Designing a minibinder against a Xanthomonas phosphohydrolase

How does a small protein grip a surface that is partly oily and partly charged? This site on a phosphohydrolase from Xanthomonas is built from helices and loops in which nonpolar side chains lie among acids, bases and serines. Covering nonpolar surface is generally favorable, but any polar group covered along with it needs compensation for the water it loses.

The target sequence is: MTLVKKNELIDRARSLAAIAHVSQTDKAGLPYLGHVARVVERVTDAGHCCEAVAAAWLHDVLEDHPEHADAVLLFPAAVVEAVDLLTRKKHVSIDSYYAGIRCNRIALAVKAADIADNSSAERLALLSSEDRARLLVKYSKAKIALGLA

Our starting design, a helical minibinder of 64 residues, is: SDMAELQRIDAILHDPGLDFAKHGKALVDKAAAIFTRNKGNPAVREMALKVARRRANLFIASQQ

Here is the predicted structure of the unmutated complex.
């Protein structure tokens, strides 16, 4: 893929994420696009491919804003597959969800960055002690299931 | 029209006097609504994505 096509891919993913998350806030009341941008930064800094960077921009679009599924489906198959795997579905067990992510290099890279941002000291400090304790247990179990711990 | 509105928003977002922190989100909210309601109109949707690119770039630049 040429540098121009790589830049166009990332620009389109960033633009769609900006549209989808425009009014969304995180649990601390901060703009959700901030979380997405930090996940993208981690994926980029880790040296992952442009499709992983694009998937990082889009990683919560199908879960939180399914009305934009048609726009997500216009991305390359590798990006769409990763975003689909990263989308939690009620009829898929948590074990199957993590197994699917673990077996996909792009999804795993994005999920690792997602967990790292969600479990950062700055993010956890913004939550109640009860929410913080619960999420730390959740992320510890997720890291084990993904082969990251 | 939705295209004309997007063109007006794009012009406002390129105004160097714009207080983006105060006004930029509302302008992009309008672009997002236009994007959502124009599934059958690729030209309008591409313009909405162009407008949203501006917000994403300004948001990233504002991170400390």
């Amino acid at each position: 893929m040429t540098l121009v096509k790589k830049n166009e891919l990332i620009d389109r993913a960033r633009s769609l994420a900006a549209i989808a998350h425009v009014s969304q806030t995180d649990k601390a009341g901060l703009p959700y696009l901030g979380h997405v941008a930090r996940v993208v930064e981690r994926v980029t800094d880790a040296g992952h491919c442009c499709e992983a960077v694009a998937a990082a921009w889009l990683h919560d679009v199908l879960e939180d804003h399914p009305e934009h599924a048609d726009a997500v489906l216009l991305f390359p198959a590798a990006v769409v597959e990763a975003v689909d795997l990263l989308t939690r579905k009620k009829h898929v067990s948590i074990d199957s969800y993590y197994a699917g992510i673990r077996c996909n290099r792009i999804a795993l890279a994005v999920k690792a960055a997602d967990i790292a941002d969600n479990s950062s000291a700055e993010r956890l400090a913004l939550l109640s002690s009860e929410d913080r304790a619960r999420l730390l247990v959740k992320y510890s179990k997720a890291k084990i299931a993904l082969g990251l711990a | 029209s939705d295209m004309a509105e997007l063109q007006r928003i794009d012009a406002i977002l390129h105004d160097p006097g714009l207080d983006f922190a105060k006004h930029g989100k509302a302008l992009v909210d309008k672009a997002a609504a236009i994007f959502t309601r124009n599934k059958g109109n690729p030209a309008v949707r591409e313009m909405a994505l162009k407008v949203a690119r501006r917000r994403a770039n300004l948001f990233i630049a504002s991170q400390q």

Every structure and binding outcome here is computed rather than measured. Each trial makes a change to the best design so far, which we call the template, and is judged against it.

Begin on binder helix 3, where N57 makes a hydrogen bond to the target's R14. Would you class N57V as raising predicted affinity, lowering it, or leaving it alone? It is predicted to lower it. The variant has no reliable placement on the target, so we cannot read its contacts, but valine's side chain cannot form that hydrogen bond, a plausible cause.

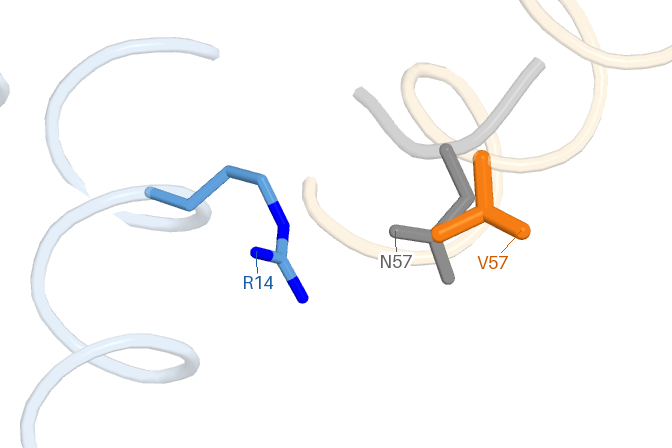
N57V overlaid on the template's pose, with the old side chain in gray, the new one in orange and target R14 in blue. The close-ups each come from a single predicted structure, whose polar contacts are dashed; the text follows the consensus of the predictions, so the two can differ.

On the same helix, R45 forms a salt bridge with target D70. Had the binder carried R45K, would we expect a firmer hold? No, the predicted hold is less firm, and the binding arrangement is uncertain. Lysine keeps the positive charge, so arginine's reach or its broad hydrogen-bonding tip may be what counts.

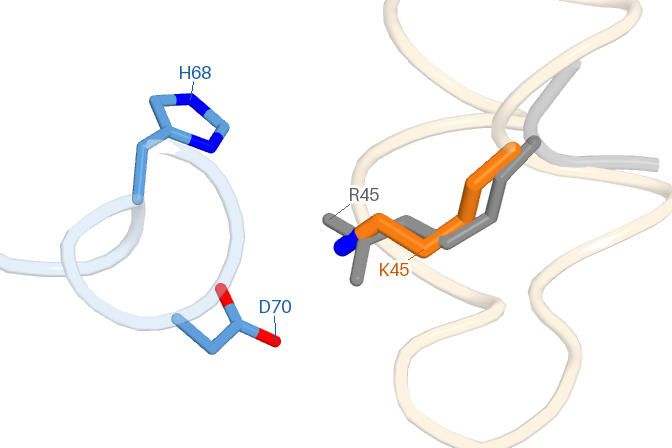
R45K beside target residues H68 and D70.

F35, on binder helix 2, rests against the target's L16, I19, H68 and A71. Does F35R look worth synthesizing if we want tighter binding? No, it is predicted to bind worse, with no dependable model of the complex. Presumably a charged side chain is a poor substitute for an aromatic ring on this largely nonpolar patch.

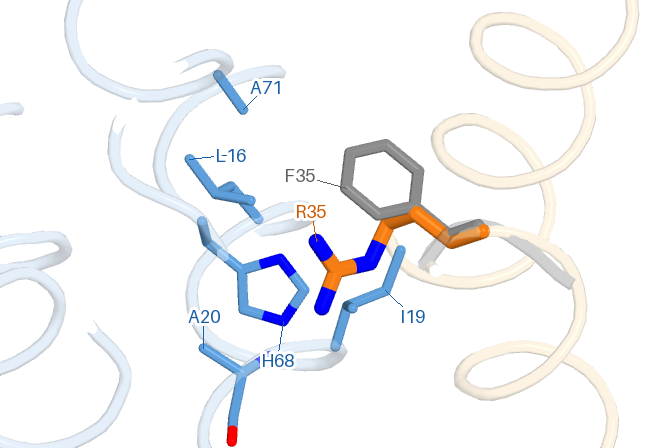
F35R overlaid on the template's pose, with target L16, I19, A20, H68 and A71.

The small A52 of binder helix 3 sits against target S15 and I19. Does A52Y make the binder less effective in the prediction? Yes, less effective. How this variant would sit is unresolved, but a tyrosine ring probably needs more room than the closely approaching helices leave.

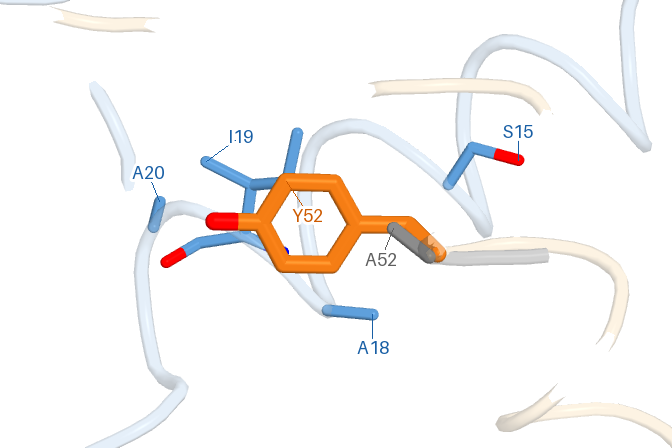
A52Y overlaid on the template's pose, with target S15, A18, I19 and A20.

K25, on binder helix 2, only grazes the target's loop residues V22 and S23. May I ask whether K25Y is bad news for predicted binding? It is bad news. The old contacts are too light to explain why, and the variant offers no trustworthy complex to inspect.

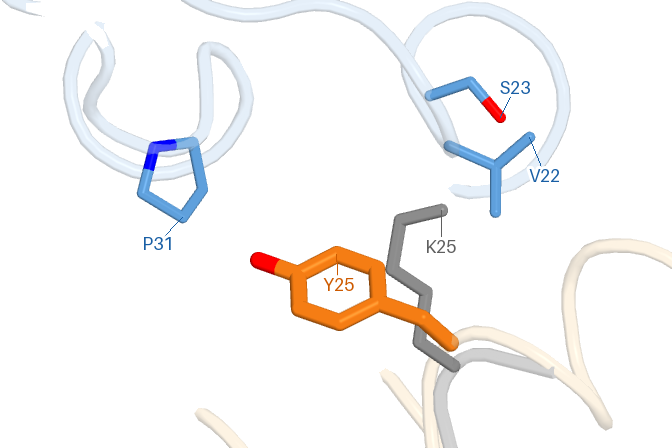
K25Y overlaid on the template's pose, with target V22, S23 and P31.

L49, on binder helix 3, lies against target S15 and L16, and its backbone hydrogen-bonds to S15. If we swap in L49I, does the modelled hold differ? Yes, it loosens, and the binder's position becomes doubtful. Isoleucine has the same atoms but branches next to the backbone, which may suit both the helix and this surface less well.

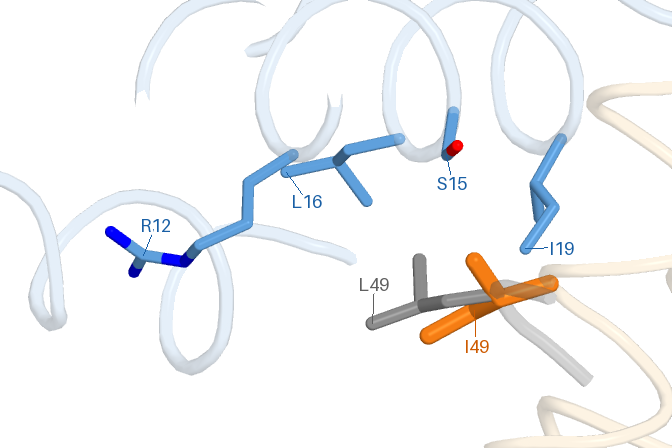
L49I among target residues R12, S15, L16 and I19.

Its binder neighbor A48 just brushes target I19. Is A48I predicted to enhance affinity, reduce it, or be neutral? To reduce it, and no convincing bound arrangement emerges. The branched side chain may crowd its surroundings, though so faint an original contact cannot settle the matter.

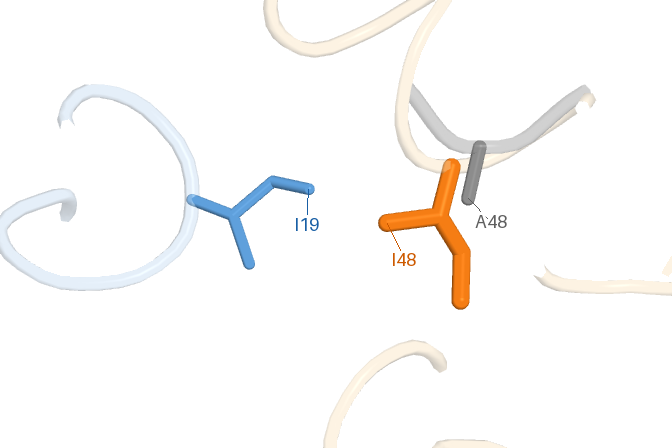
A48I near the target's I19.

Further along binder helix 3, A56 nestles against target R14. With A56Q, would the binder be expected to hold on more firmly? No, less firmly. We lack a reliable view of the new contacts, but glutamine may simply be too long for a space that accommodates a methyl group.

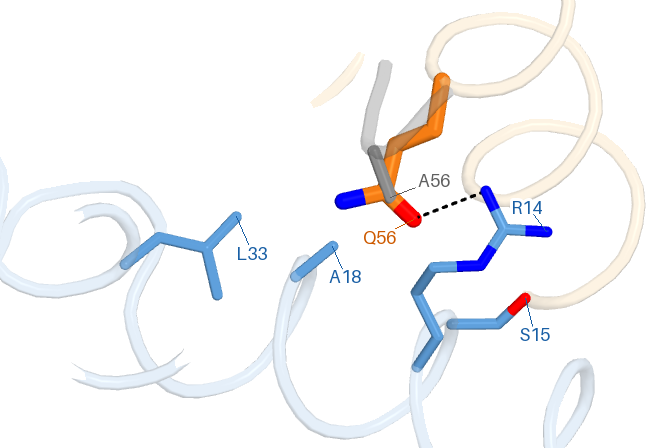
A56Q with target residues R14, S15, A18 and L33.

Near the end of that helix, F59 covers the target's P31, L33 and G34. Would you make F59Q in the hope of tighter binding? The prediction advises against it: binding is worse, and the docking is unsettled. A flexible, polar amide probably cannot replace a flat ring spread over this nonpolar surface.

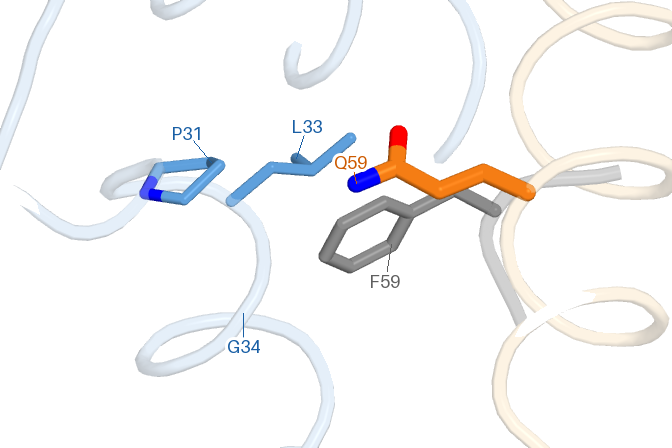
F59Q beside target P31, L33 and G34.

R53, also on binder helix 3, leans on target D11 and forms a salt bridge with it. Does R53L leave the modelled binder less effective? No, it is predicted to be far more effective, and this variant becomes the template. L53 packs against both D11 and R14 of the target. An exposed salt bridge often earns little because water competes for both charges, and leucine may gain more by fitting against the carbon portions of those residues. Removing a positive charge near target R14 could also help.

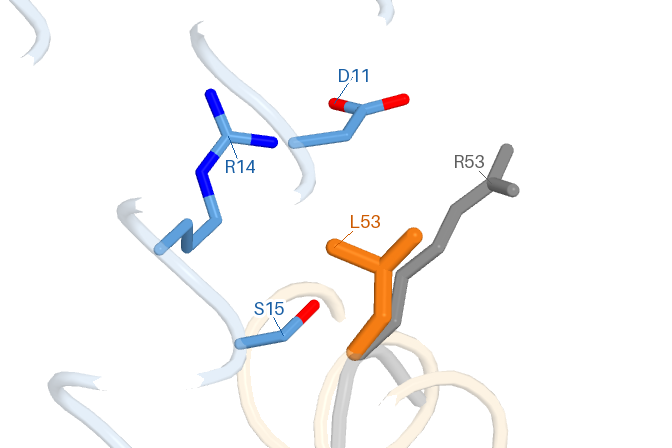
R53L with target residues D11, R14 and S15.

Return to the binder's F35, on its patch of target L16, I19, H68 and A71. Should we expect F35Y to be bad news for binding? Yes, the prediction is far worse. Y35 keeps I19 and H68 but loses L16 and A71, and binder L49 also comes away from target L16. The added hydroxyl seems to spoil the ring's fit. Like arginine, it brings extra length and polarity to a patch that appears to welcome neither.

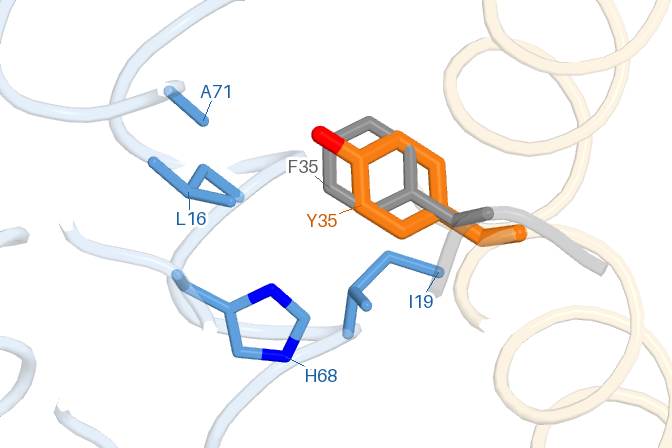
F35Y among target L16, I19, H68 and A71.

Consider again binder N57 and its hydrogen bond to target R14. If we put in N57Y, does the computed grip change? Yes, it is far weaker, with no credible placement on the target. Tyrosine can form hydrogen bonds, but its hydroxyl lies much farther from the backbone. Together with the valine result, this suggests a need for a short polar side chain.

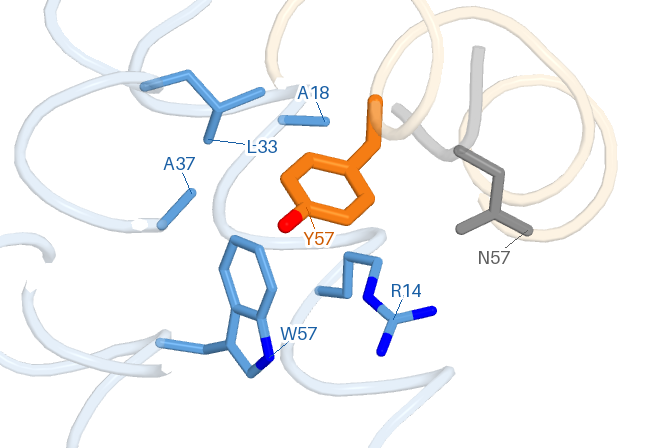
N57Y overlaid on the template's pose, with target R14, A18, L33, A37 and W57.

In the current template, D29 on helix 2 hydrogen-bonds to target S23. How would you classify the predicted effect of D29E: enhancing, reducing or neutral? Enhancing, so it joins R53L in the template. E29 keeps the bond to S23 and also lies against target V22, while binder K25 gives up its packing there. The extra methylene probably lets the acid cover nonpolar surface and still reach its polar partner.

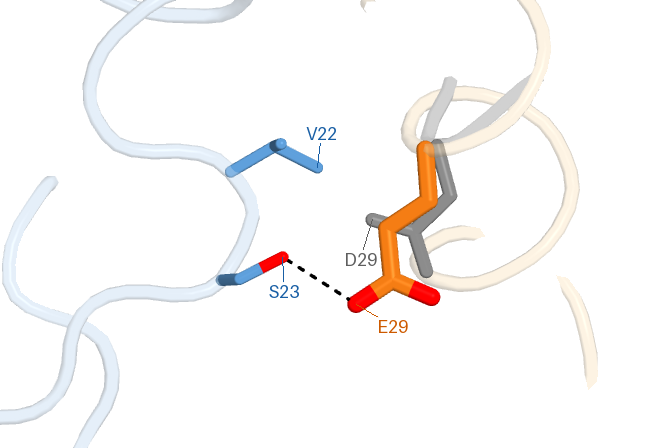
D29E beside target V22 and S23.

R55, on binder helix 3, makes only glancing contact with target L33. Had we used R55Y, would the predicted hold be firmer? Yes, firmer, and this change is carried forward too. Y55 itself only skims target A18 and L33, but binder A32 gains packing against target V22, and the backbone hydrogen bond from binder L49 to target S15, missing in the preceding template, returns. The benefit may therefore be indirect, through a better seating of the helices.

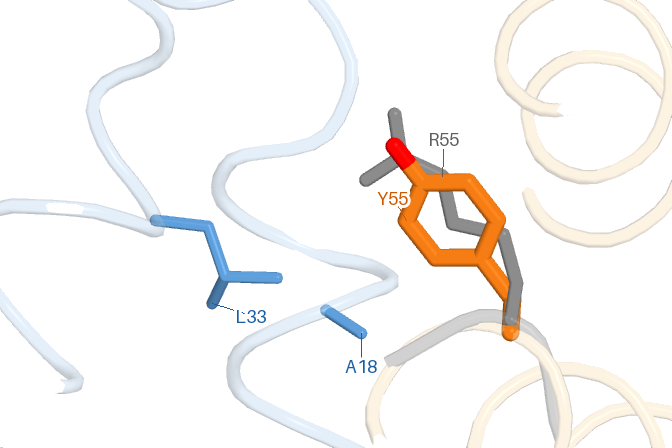
R55Y near target A18 and L33.

Back at binder F59, the ring still lies across target P31, L33 and G34. Is F59V a promising one to synthesize for tighter binding? No, it is expected to bind worse. V59 finds no lasting contact with the target. Elsewhere, binder K25 and Y55 settle against target V22 while binder A32 leaves it. Since both glutamine and valine fall short, the ring's breadth and reach probably matter, beyond being nonpolar.

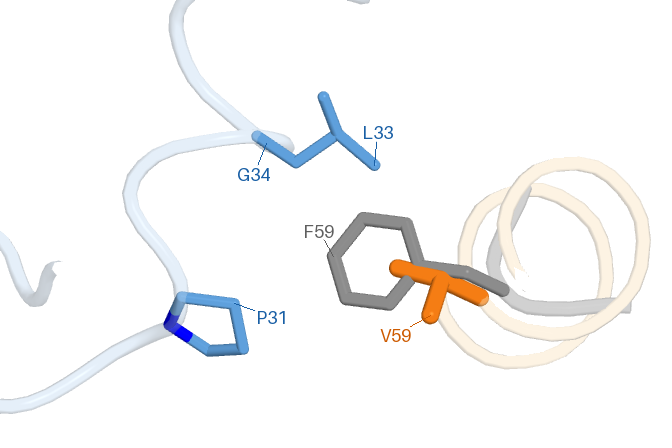
F59V with target residues P31, L33 and G34.

Binder A52, you will recall, touches target S15 and I19. Might A52N be unwelcome news for binding? Yes, the predicted binding is worse. N52 retains the contact with I19 but loses that with S15. As with tyrosine, the likely lesson is that this close approach favors a very small side chain.

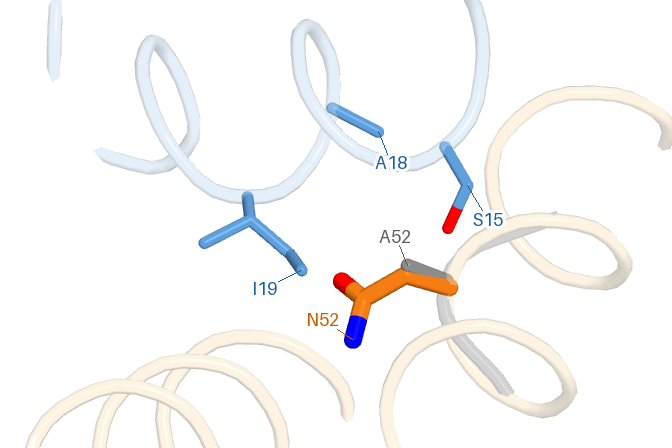
A52N among target S15, A18 and I19.

Over on binder helix 1, I12 has no persistent contact with the target. If we exchange it through I12E, does the modelled binder hold on any differently? Not really, it holds about as before, and the template keeps I12. E12 makes no regular contact either, which probably explains why so large a shift in chemistry goes unnoticed at the interface.

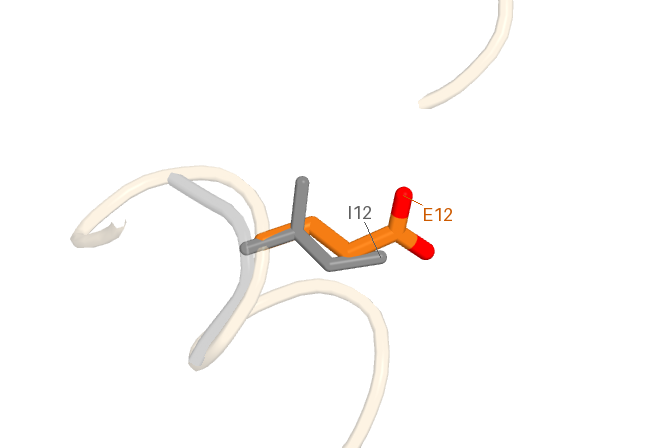
I12E, with no target residue close enough to be drawn.

I60, toward the end of binder helix 3, rests on the target's W57. Where would you place I60V: higher predicted affinity, lower, or neutral? About neutral, so the template stays as it is. V60 only lightly meets target A37 and W57, suggesting that the closer packing of isoleucine contributes little.

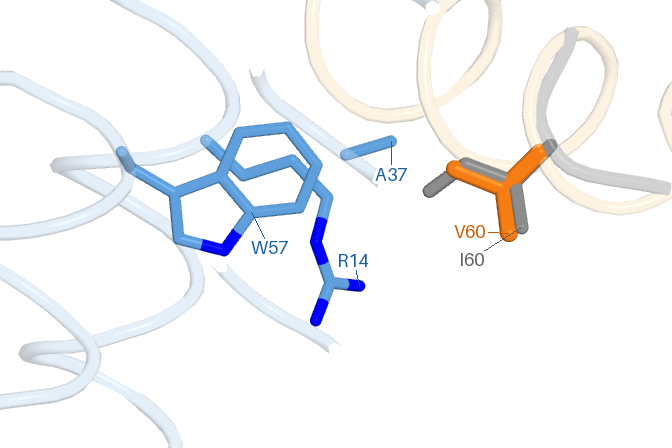
I60V with target residues R14, A37 and W57.

The binder's L53 sits against target D11 and R14. Had it been L53I, would we expect a firmer grip? No, the computed grip is less firm, and leucine stays. I53 keeps D11 but trades R14 for target S15. Binder A32 also loses target V22, and binder L49 loses its backbone bond to S15. Branching near the backbone may shift the helix, so leucine's advantage over arginine and isoleucine probably involves shape as well as lack of charge.

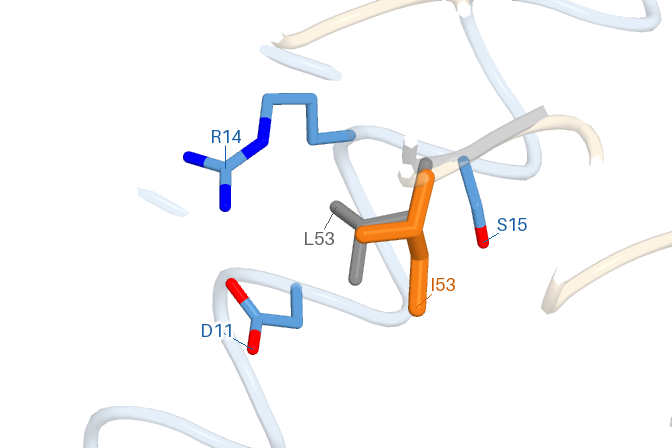
L53I beside target D11, R14 and S15.

The best design of the series carries D29E, R53L and R55Y. It is predicted to bind far better than the start, and its interface is modelled with confidence.

Its sequence is: SDMAELQRIDAILHDPGLDFAKHGKALVEKAAAIFTRNKGNPAVREMALKVALRYANLFIASQQ

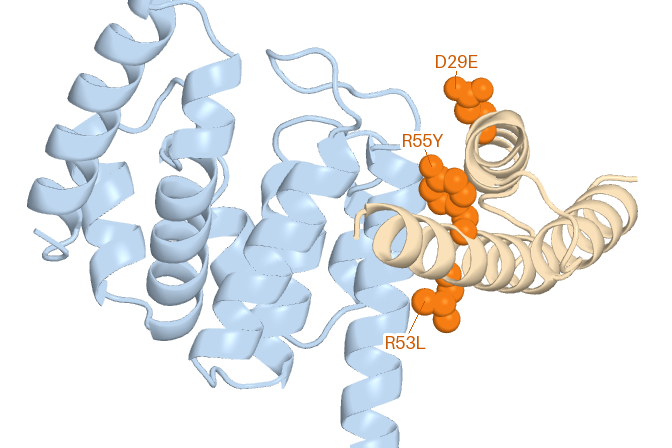
The whole final complex, with the target in pale blue, the binder in pale orange and the side chains changed by D29E, R53L and R55Y as orange spheres.

So what does this target want from a binder? The predictions favor phenylalanine at binder position 35, over target L16, I19, H68 and A71, and at position 59, over target P31, L33 and G34. Along binder helix 3, they favor leucine at 49 and 53 and alanine at 48, 52 and 56, facing the target helix that carries D11, R14, S15 and I19. Tyrosine is preferred to arginine at binder position 55, perhaps indirectly. Binder V28 and A32 cover target V22, though neither is varied here.

Among the binder's polar positions, the predictions favor glutamate at 29 for target V22 and S23, asparagine at 57 for target R14, and arginine at 45 for target D70. Salt bridges from binder K39 to target D70 and from binder E46 to target R12 also appear in the model, with their importance untested.

What should we avoid? The predictions count against larger residues at those helix 3 alanines, isoleucine in place of the two leucines, polar replacements for either phenylalanine, a small side chain at 59, and tyrosine at 25 or 57. Binder positions 12 and 60 tolerate the changes tried, but at the closely fitted positions even a similar side chain can cost predicted affinity.